# Minibinder variants against Nonlabens thymidylate synthase

The target was thymidylate synthase from Nonlabens, possibly a single domain of it.

Target sequence: MTSTNYFKKYEYPNAELLCYDNYVIGKVHEGATVDTELAMRMLTDVNESYKDKKVIFISNRKFGYSVDPKVYKLVNPKKLIGIAIVGHTKEQKIQATIEQTLYSGSFGFFDSLDKAIAWAHSFFPELRNSSTG

Starting binder sequence: NQNYFVDDSFSKEELIIIALKVLPELSRIRQSGKNDKETRRQEKRGKKTLRQVKEQFKKKGFDKLAGALN

Here is the predicted structure of the unmutated complex.
Amino acid sequence: MTSTNYFKKYEYPNAELLCYDNYVIGKVHEGATVDTELAMRMLTDVNESYKDKKVIFISNRKFGYSVDPKVYKLVNPKKLIGIAIVGHTKEQKIQATIEQTLYSGSFGFFDSLDKAIAWAHSFFPELRNSSTG
Amino acid sequence: NQNYFVDDSFSKEELIIIALKVLPELSRIRQSGKNDKETRRQEKRGKKTLRQVKEQFKKKGFDKLAGALN
Repeated sequence: MTSTNYFKKYEYPNAELLCYDNYVIGKVHEGATVDTELAMRMLTDVNESYKDKKVIFISNRKFGYSVDPKVYKLVNPKKLIGIAIVGHTKEQKIQATIEQTLYSGSFGFFDSLDKAIAWAHSFFPELRNSSTG
Repeated sequence: NQNYFVDDSFSKEELIIIALKVLPELSRIRQSGKNDKETRRQEKRGKKTLRQVKEQFKKKGFDKLAGALN
């Protein structure tokens, strides 16, 4: 419902991040590659915005794009405790399943952003218990 | 593109890299809805590459990864 409650936006040449209380939504432009250089920039910015807070990363994959598997070696699963992939093609689901083997935290694939956000809320009972609109 | 030939010398990591390059290409083809000759050729080539990667995962005992490519 509400679409304007992020507290920070980061823009990169081929990607963007929208930071919410306990989850960040990332979007990568068509045809781009998430390599270790871009990933380090994103992780640095997320760490700056969230400090010691645990966070869920939601990758909104409107278009297909490549991910360097070494990116997952940079992720701290004690801080970035879950990854949600939002996609809608068979190939995006297969790609997510392979990426899941590289990540040691909670990992999910969803066919809509709303489902991914609901999943992210489930990690933070205070948010679920705080009577939502 | 033409570097998608897969053989027994590829490591687990190299096979994963190939899969993570080919799958987004196939996803973009599916999303485009194009059905011209060049697109069909690219699609067939990508599917063949993924079949080869799956067989290498099976051969090398990476059953979870092989299952992901079903």

All structures and binding effects described here were computed, and none was measured.

(1) Substitution p.Ser27Lys, in helix 1 of the binder, scored below the starting sequence, which remained the template. Ser27 had formed a hydrogen bond with target Thr89, whereas the lysine found no stable partner and the binder sat differently on the target. A short hydroxyl side chain probably suited this target loop better than a long, charged one.

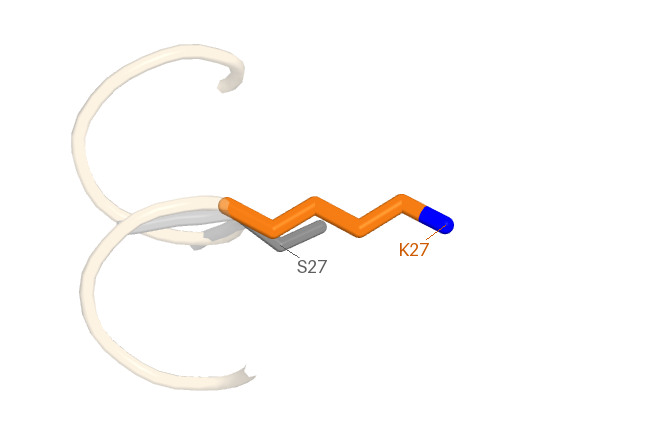
Close-up of p.Ser27Lys with the old binder overlaid on the new pose, the old side chain gray and the new one orange; target residues, blue elsewhere, were too distant to draw. Each close-up shows one of several predicted models, with close polar atoms joined by dashes; a bond that most other predictions lack is treated as absent in the text.

(2) At the binder's C-terminus, p.Asn70Phe scored far below the template. Asn70 had only grazed target Ile94, and Phe70 made no lasting contact in a complex whose arrangement had changed. The loss of so faint a contact did not explain the size of the drop.

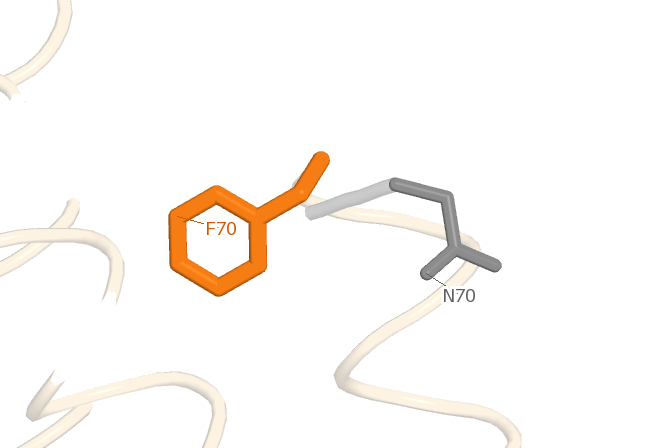
Close-up of p.Asn70Phe, with the old binder overlaid on the new pose and no target residue near enough to draw.

(3) The helix 1 design p.Arg30Tyr scored far below the template. Arg30 had rested against target Thr89 and Glu91 and formed a salt bridge with the latter. With tyrosine, the binder could not be placed reliably. A rigid, neutral ring cannot supply that charge pair, which plausibly helped anchor this end of the helix.

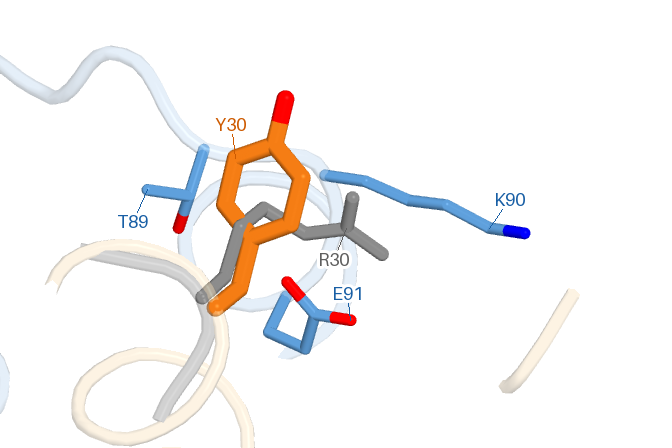
The p.Arg30Tyr design superposed on the template's pose, with target Thr89, Lys90 and Glu91.

(4) Together, p.Ala19Leu in helix 1 and p.Leu69Val in helix 3 scored below the template. Both original residues had met target Ile98, Leu69 by packing and Ala19 only marginally. The binder shifted, and neither replacement held a consistent contact. Redistributing bulk around Ile98 may have spoiled the fit, although the two effects could not be separated.

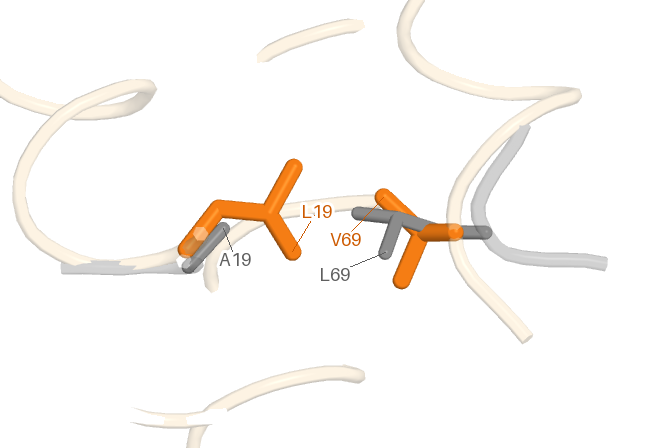
Close-up of p.Ala19Leu and p.Leu69Val, with the old binder overlaid on the new pose and no target residue within drawing range.

(5) With p.Glu13Ile, near the start of helix 1, the design scored above the template. Glu13 had merely brushed target Lys73, while Ile13 packed against target Pro69, already a partner of binder Ile16, Ile17 and Leu20. The branched hydrocarbon probably extended the nonpolar cluster around the proline ring. This design became the template.

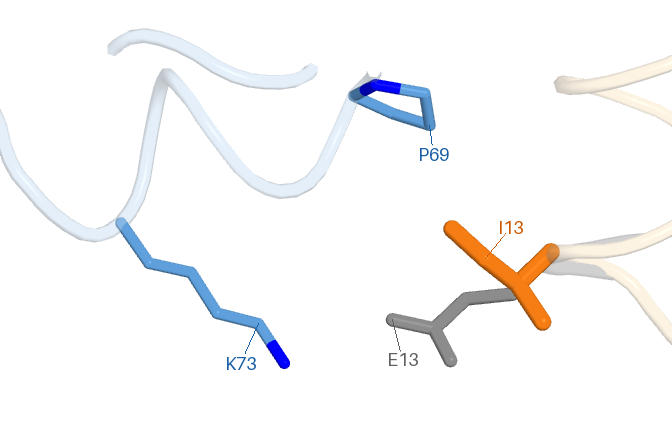
Substitution p.Glu13Ile beside target Pro69 and Lys73.

(6) Substitution p.Arg30Gln scored below the new template. Arg30 had packed against target Thr89, Lys90 and Glu91, pairing with the glutamate while lying close to the lysine's positive charge. Glutamine kept only a glancing contact with Glu91. The salt bridge and packing appeared to be worth more than relief from any repulsion, consistent with the tyrosine result.

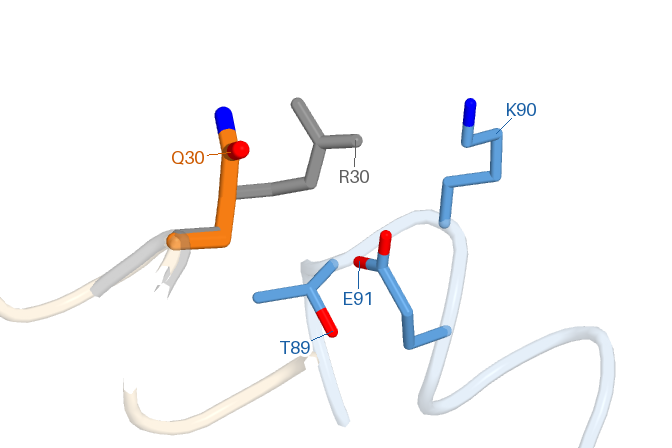
Substitution p.Arg30Gln with target Thr89, Lys90 and Glu91.

(7) The p.Asn70Arg design scored about level with the template and was not carried forward. Arginine gave up the asparagine's faint contact with target Ile94 and made no stable one in its place. That contact therefore seemed dispensable, suggesting that the drop in design 2 had more to do with introducing phenylalanine.

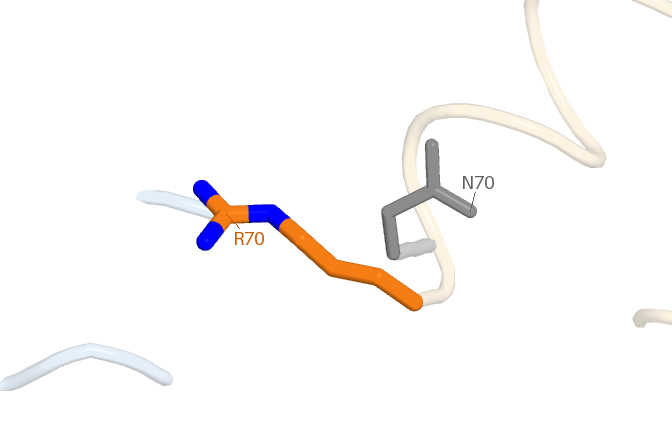
Close-up of p.Asn70Arg, with no target residue close enough to be shown.

(8) In the middle of helix 1, p.Leu23Phe scored far below the template. Leu23 had nestled against Glu91, Ile94 and Gln95 along a target helix, and the phenylalanine design had no dependable binding mode. Because both side chains are hydrophobic, the ring's greater size or flat shape was the likely difficulty.

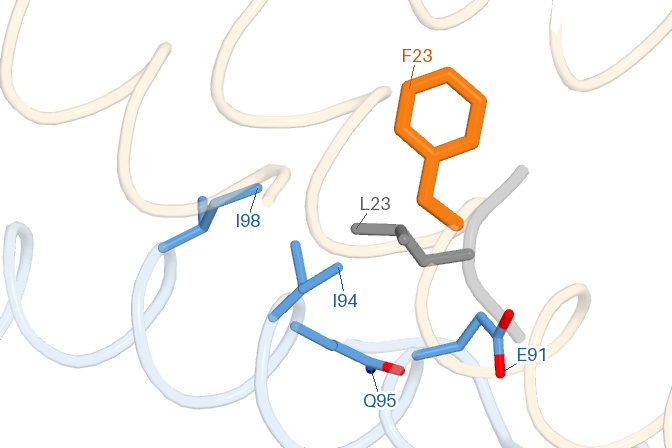
The p.Leu23Phe design superposed on the template's pose, with target Glu91, Ile94, Gln95 and Ile98.

(9) The adjacent substitutions p.Leu23Gln and p.Pro24His scored far below the template. Leu23 had lain against the target helix, while Pro24 had reached both Gln95 and the target loop of Gly64, Tyr65 and Ser66. The new complex was too uncertain for contacts to be assigned. Added polarity at binder position 23, added bulk at 24, or both could have been responsible.

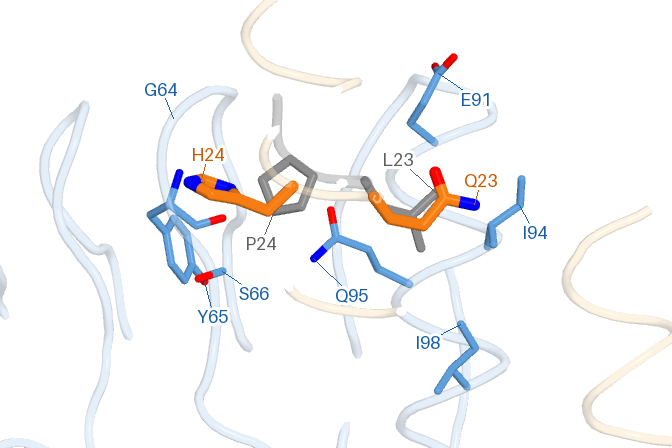
Substitutions p.Leu23Gln and p.Pro24His with target Gly64, Tyr65, Ser66, Glu91, Ile94, Gln95 and Ile98.

(10) Combining p.Ile17Asp and p.Gln31Thr, both in helix 1, gave a design that scored above the template. Asp17 kept the isoleucine's packing against target Pro69 but brought a negative charge near target Asp68. Gln31 had hydrogen-bonded to the backbone of target Lys62 and leaned on Thr89, whereas Thr31 lay against target His88. Binder Ile16 also gained a contact with target Ile98. Improved packing may have outweighed the lost bond and the like charges, but neither substitution could be credited alone. Both entered the template.

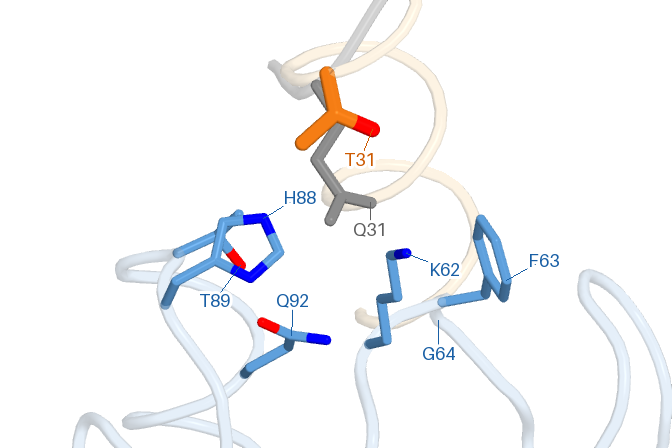
Substitution p.Gln31Thr with target Lys62, Phe63, Gly64, His88, Thr89 and Gln92.

(11) The pair p.Ala19Glu and p.Leu69Met scored far below the updated template. Ala19 had sat at the edge of target Ile98 and Leu69 directly against it, but no reliable placement emerged after the change. A carboxylate beside this hydrophobic residue may have been costly, as may the more flexible methionine; neither was tested alone.

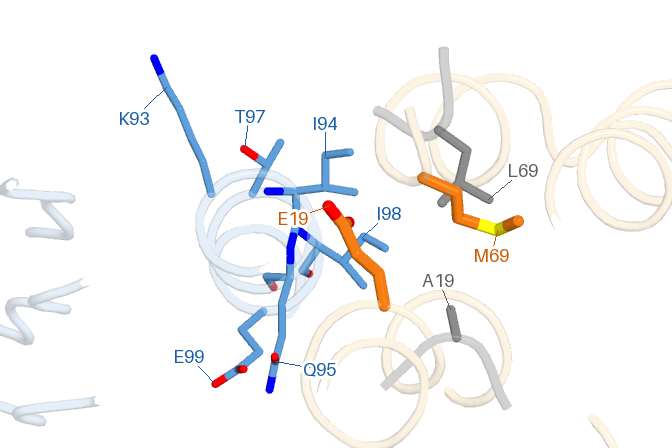
The design with p.Ala19Glu and p.Leu69Met superposed on the template's pose, with target Lys93, Ile94, Gln95, Thr97, Ile98 and Glu99.

(12) Substitution p.Leu23Arg scored far below the template. The leucine's packing against target Glu91, Ile94 and Gln95 gave way to a poorly defined complex, even though Glu91 offered arginine a possible charge partner. Taken with designs 8 and 9, this suggested a site suited to a medium-sized aliphatic side chain.

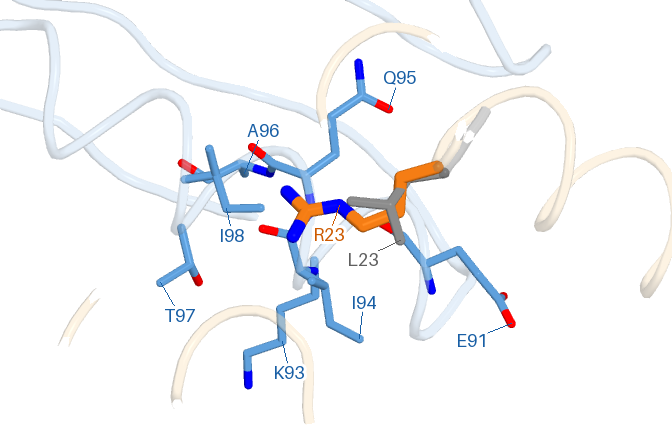
The p.Leu23Arg design superposed on the template's pose, with target Glu91 and Lys93 through Ile98.

(13) With p.Ile13Lys, the binder scored far below the template. Lysine lost the isoleucine's packing against target Pro69 and settled on no other partner. Elsewhere in the binder, Ile16 also left Pro69, Asp17 moved away from target Asp68, and Leu20 lost a backbone hydrogen bond to target Ser66. Like the original glutamate, lysine seemed a poor match for the nonpolar ring, and here the disturbance spread along the helix.

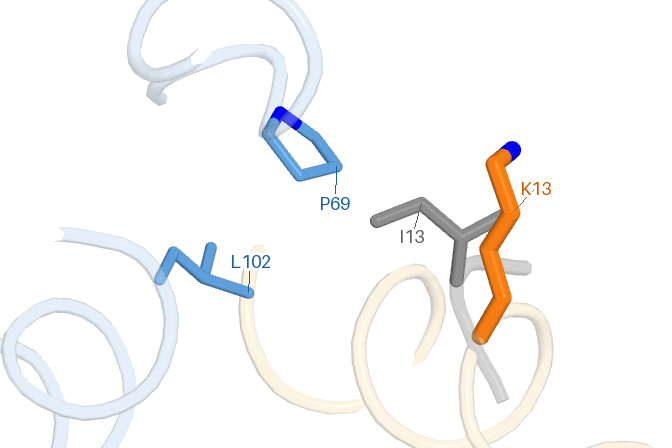
Substitution p.Ile13Lys with target Pro69 and Leu102.

(14) The p.Asp17Trp design scored about the same as the template, which was retained. Tryptophan preserved the contact with target Pro69 and packed against target Asp68, where aspartate had presented a like charge. These apparently favorable changes brought no predicted benefit, and the contacts did not show why.

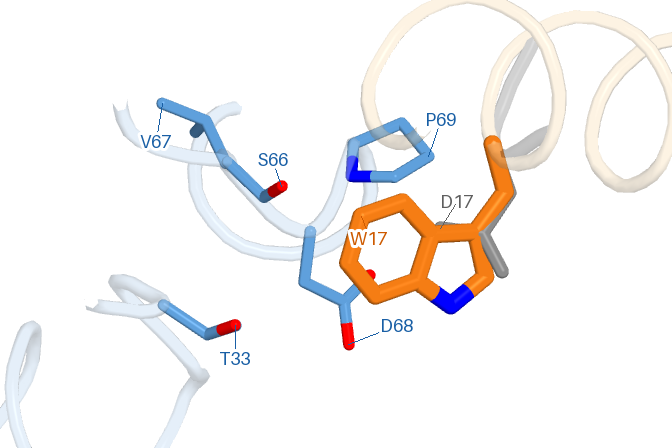
Substitution p.Asp17Trp with target Thr33, Ser66, Val67, Asp68 and Pro69.

(15) In helix 1, p.Pro24Ala scored above the template and was carried forward. Alanine kept the proline's contacts with target Tyr65 and Ser66 but not those with Gly64 and Gln95. Binder Leu20 now packed against target Gln95 and formed a backbone hydrogen bond to it in place of the one to Ser66. Alanine restores the backbone NH that proline lacks, so it may have steadied the helix while leaving more room for Gln95.

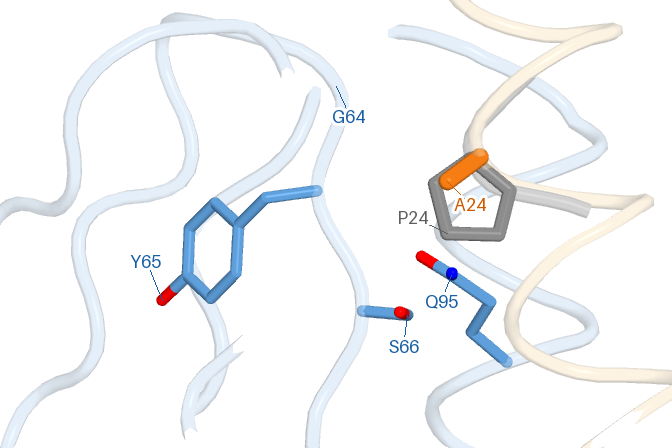
Substitution p.Pro24Ala with target Gly64, Tyr65, Ser66 and Gln95.

(16) Substitution p.Asp17Asn scored on a par with the template and was not adopted. The similarly sized, neutral amide stayed against target Pro69 and removed the like charge near target Asp68. As with tryptophan, the outcome suggested that any repulsion at this position cost little.

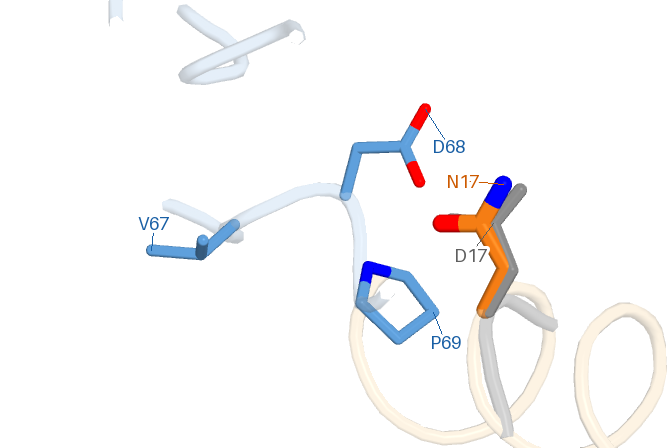
Substitution p.Asp17Asn with target Val67, Asp68 and Pro69.

Design 15 was the best of the series. It carried p.Glu13Ile, p.Ile17Asp, p.Pro24Ala and p.Gln31Thr, scored far above the starting binder, and had a confidently predicted interface.

Final binder sequence: NQNYFVDDSFSKIELIDIALKVLAELSRIRTSGKNDKETRRQEKRGKKTLRQVKEQFKKKGFDKLAGALN

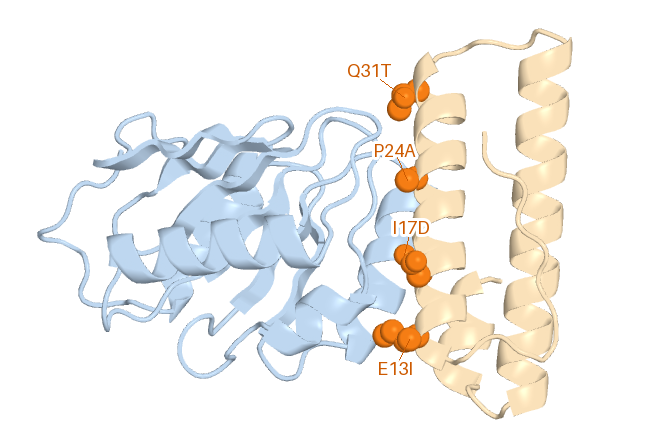
The whole final complex, with the target pale blue, the binder pale orange and the substituted side chains Ile13, Asp17, Ala24 and Thr31 as orange spheres.

Overall, the predictions favored a binder whose first helix presented an aliphatic face: Ile13, Ile16 and Leu20 around target Pro69, the latter two also reaching Ile98, and Leu23 against target Glu91, Ile94 and Gln95. Alanine was preferred to proline at binder position 24, beside target Tyr65 and Ser66. Farther along the helix the preference turned polar, with Ser27 hydrogen-bonding to target Thr89 and Arg30 pairing with target Glu91. Binder Arg28 added a hydrogen bond to the backbone of target Gly64, and Leu65 and Ala68 of helix 3 together covered target Thr97, Ile98 and Thr101, although these three binder positions were never varied.

Binder position 17 accepted acidic, amide and aromatic side chains about equally. The predictions argued against giving the binder a charge at position 13, an aromatic or charged residue at 23, lysine at 27, a neutral replacement for Arg30, phenylalanine at 70, or either of the paired changes at 19 and 69 beside target Ile98.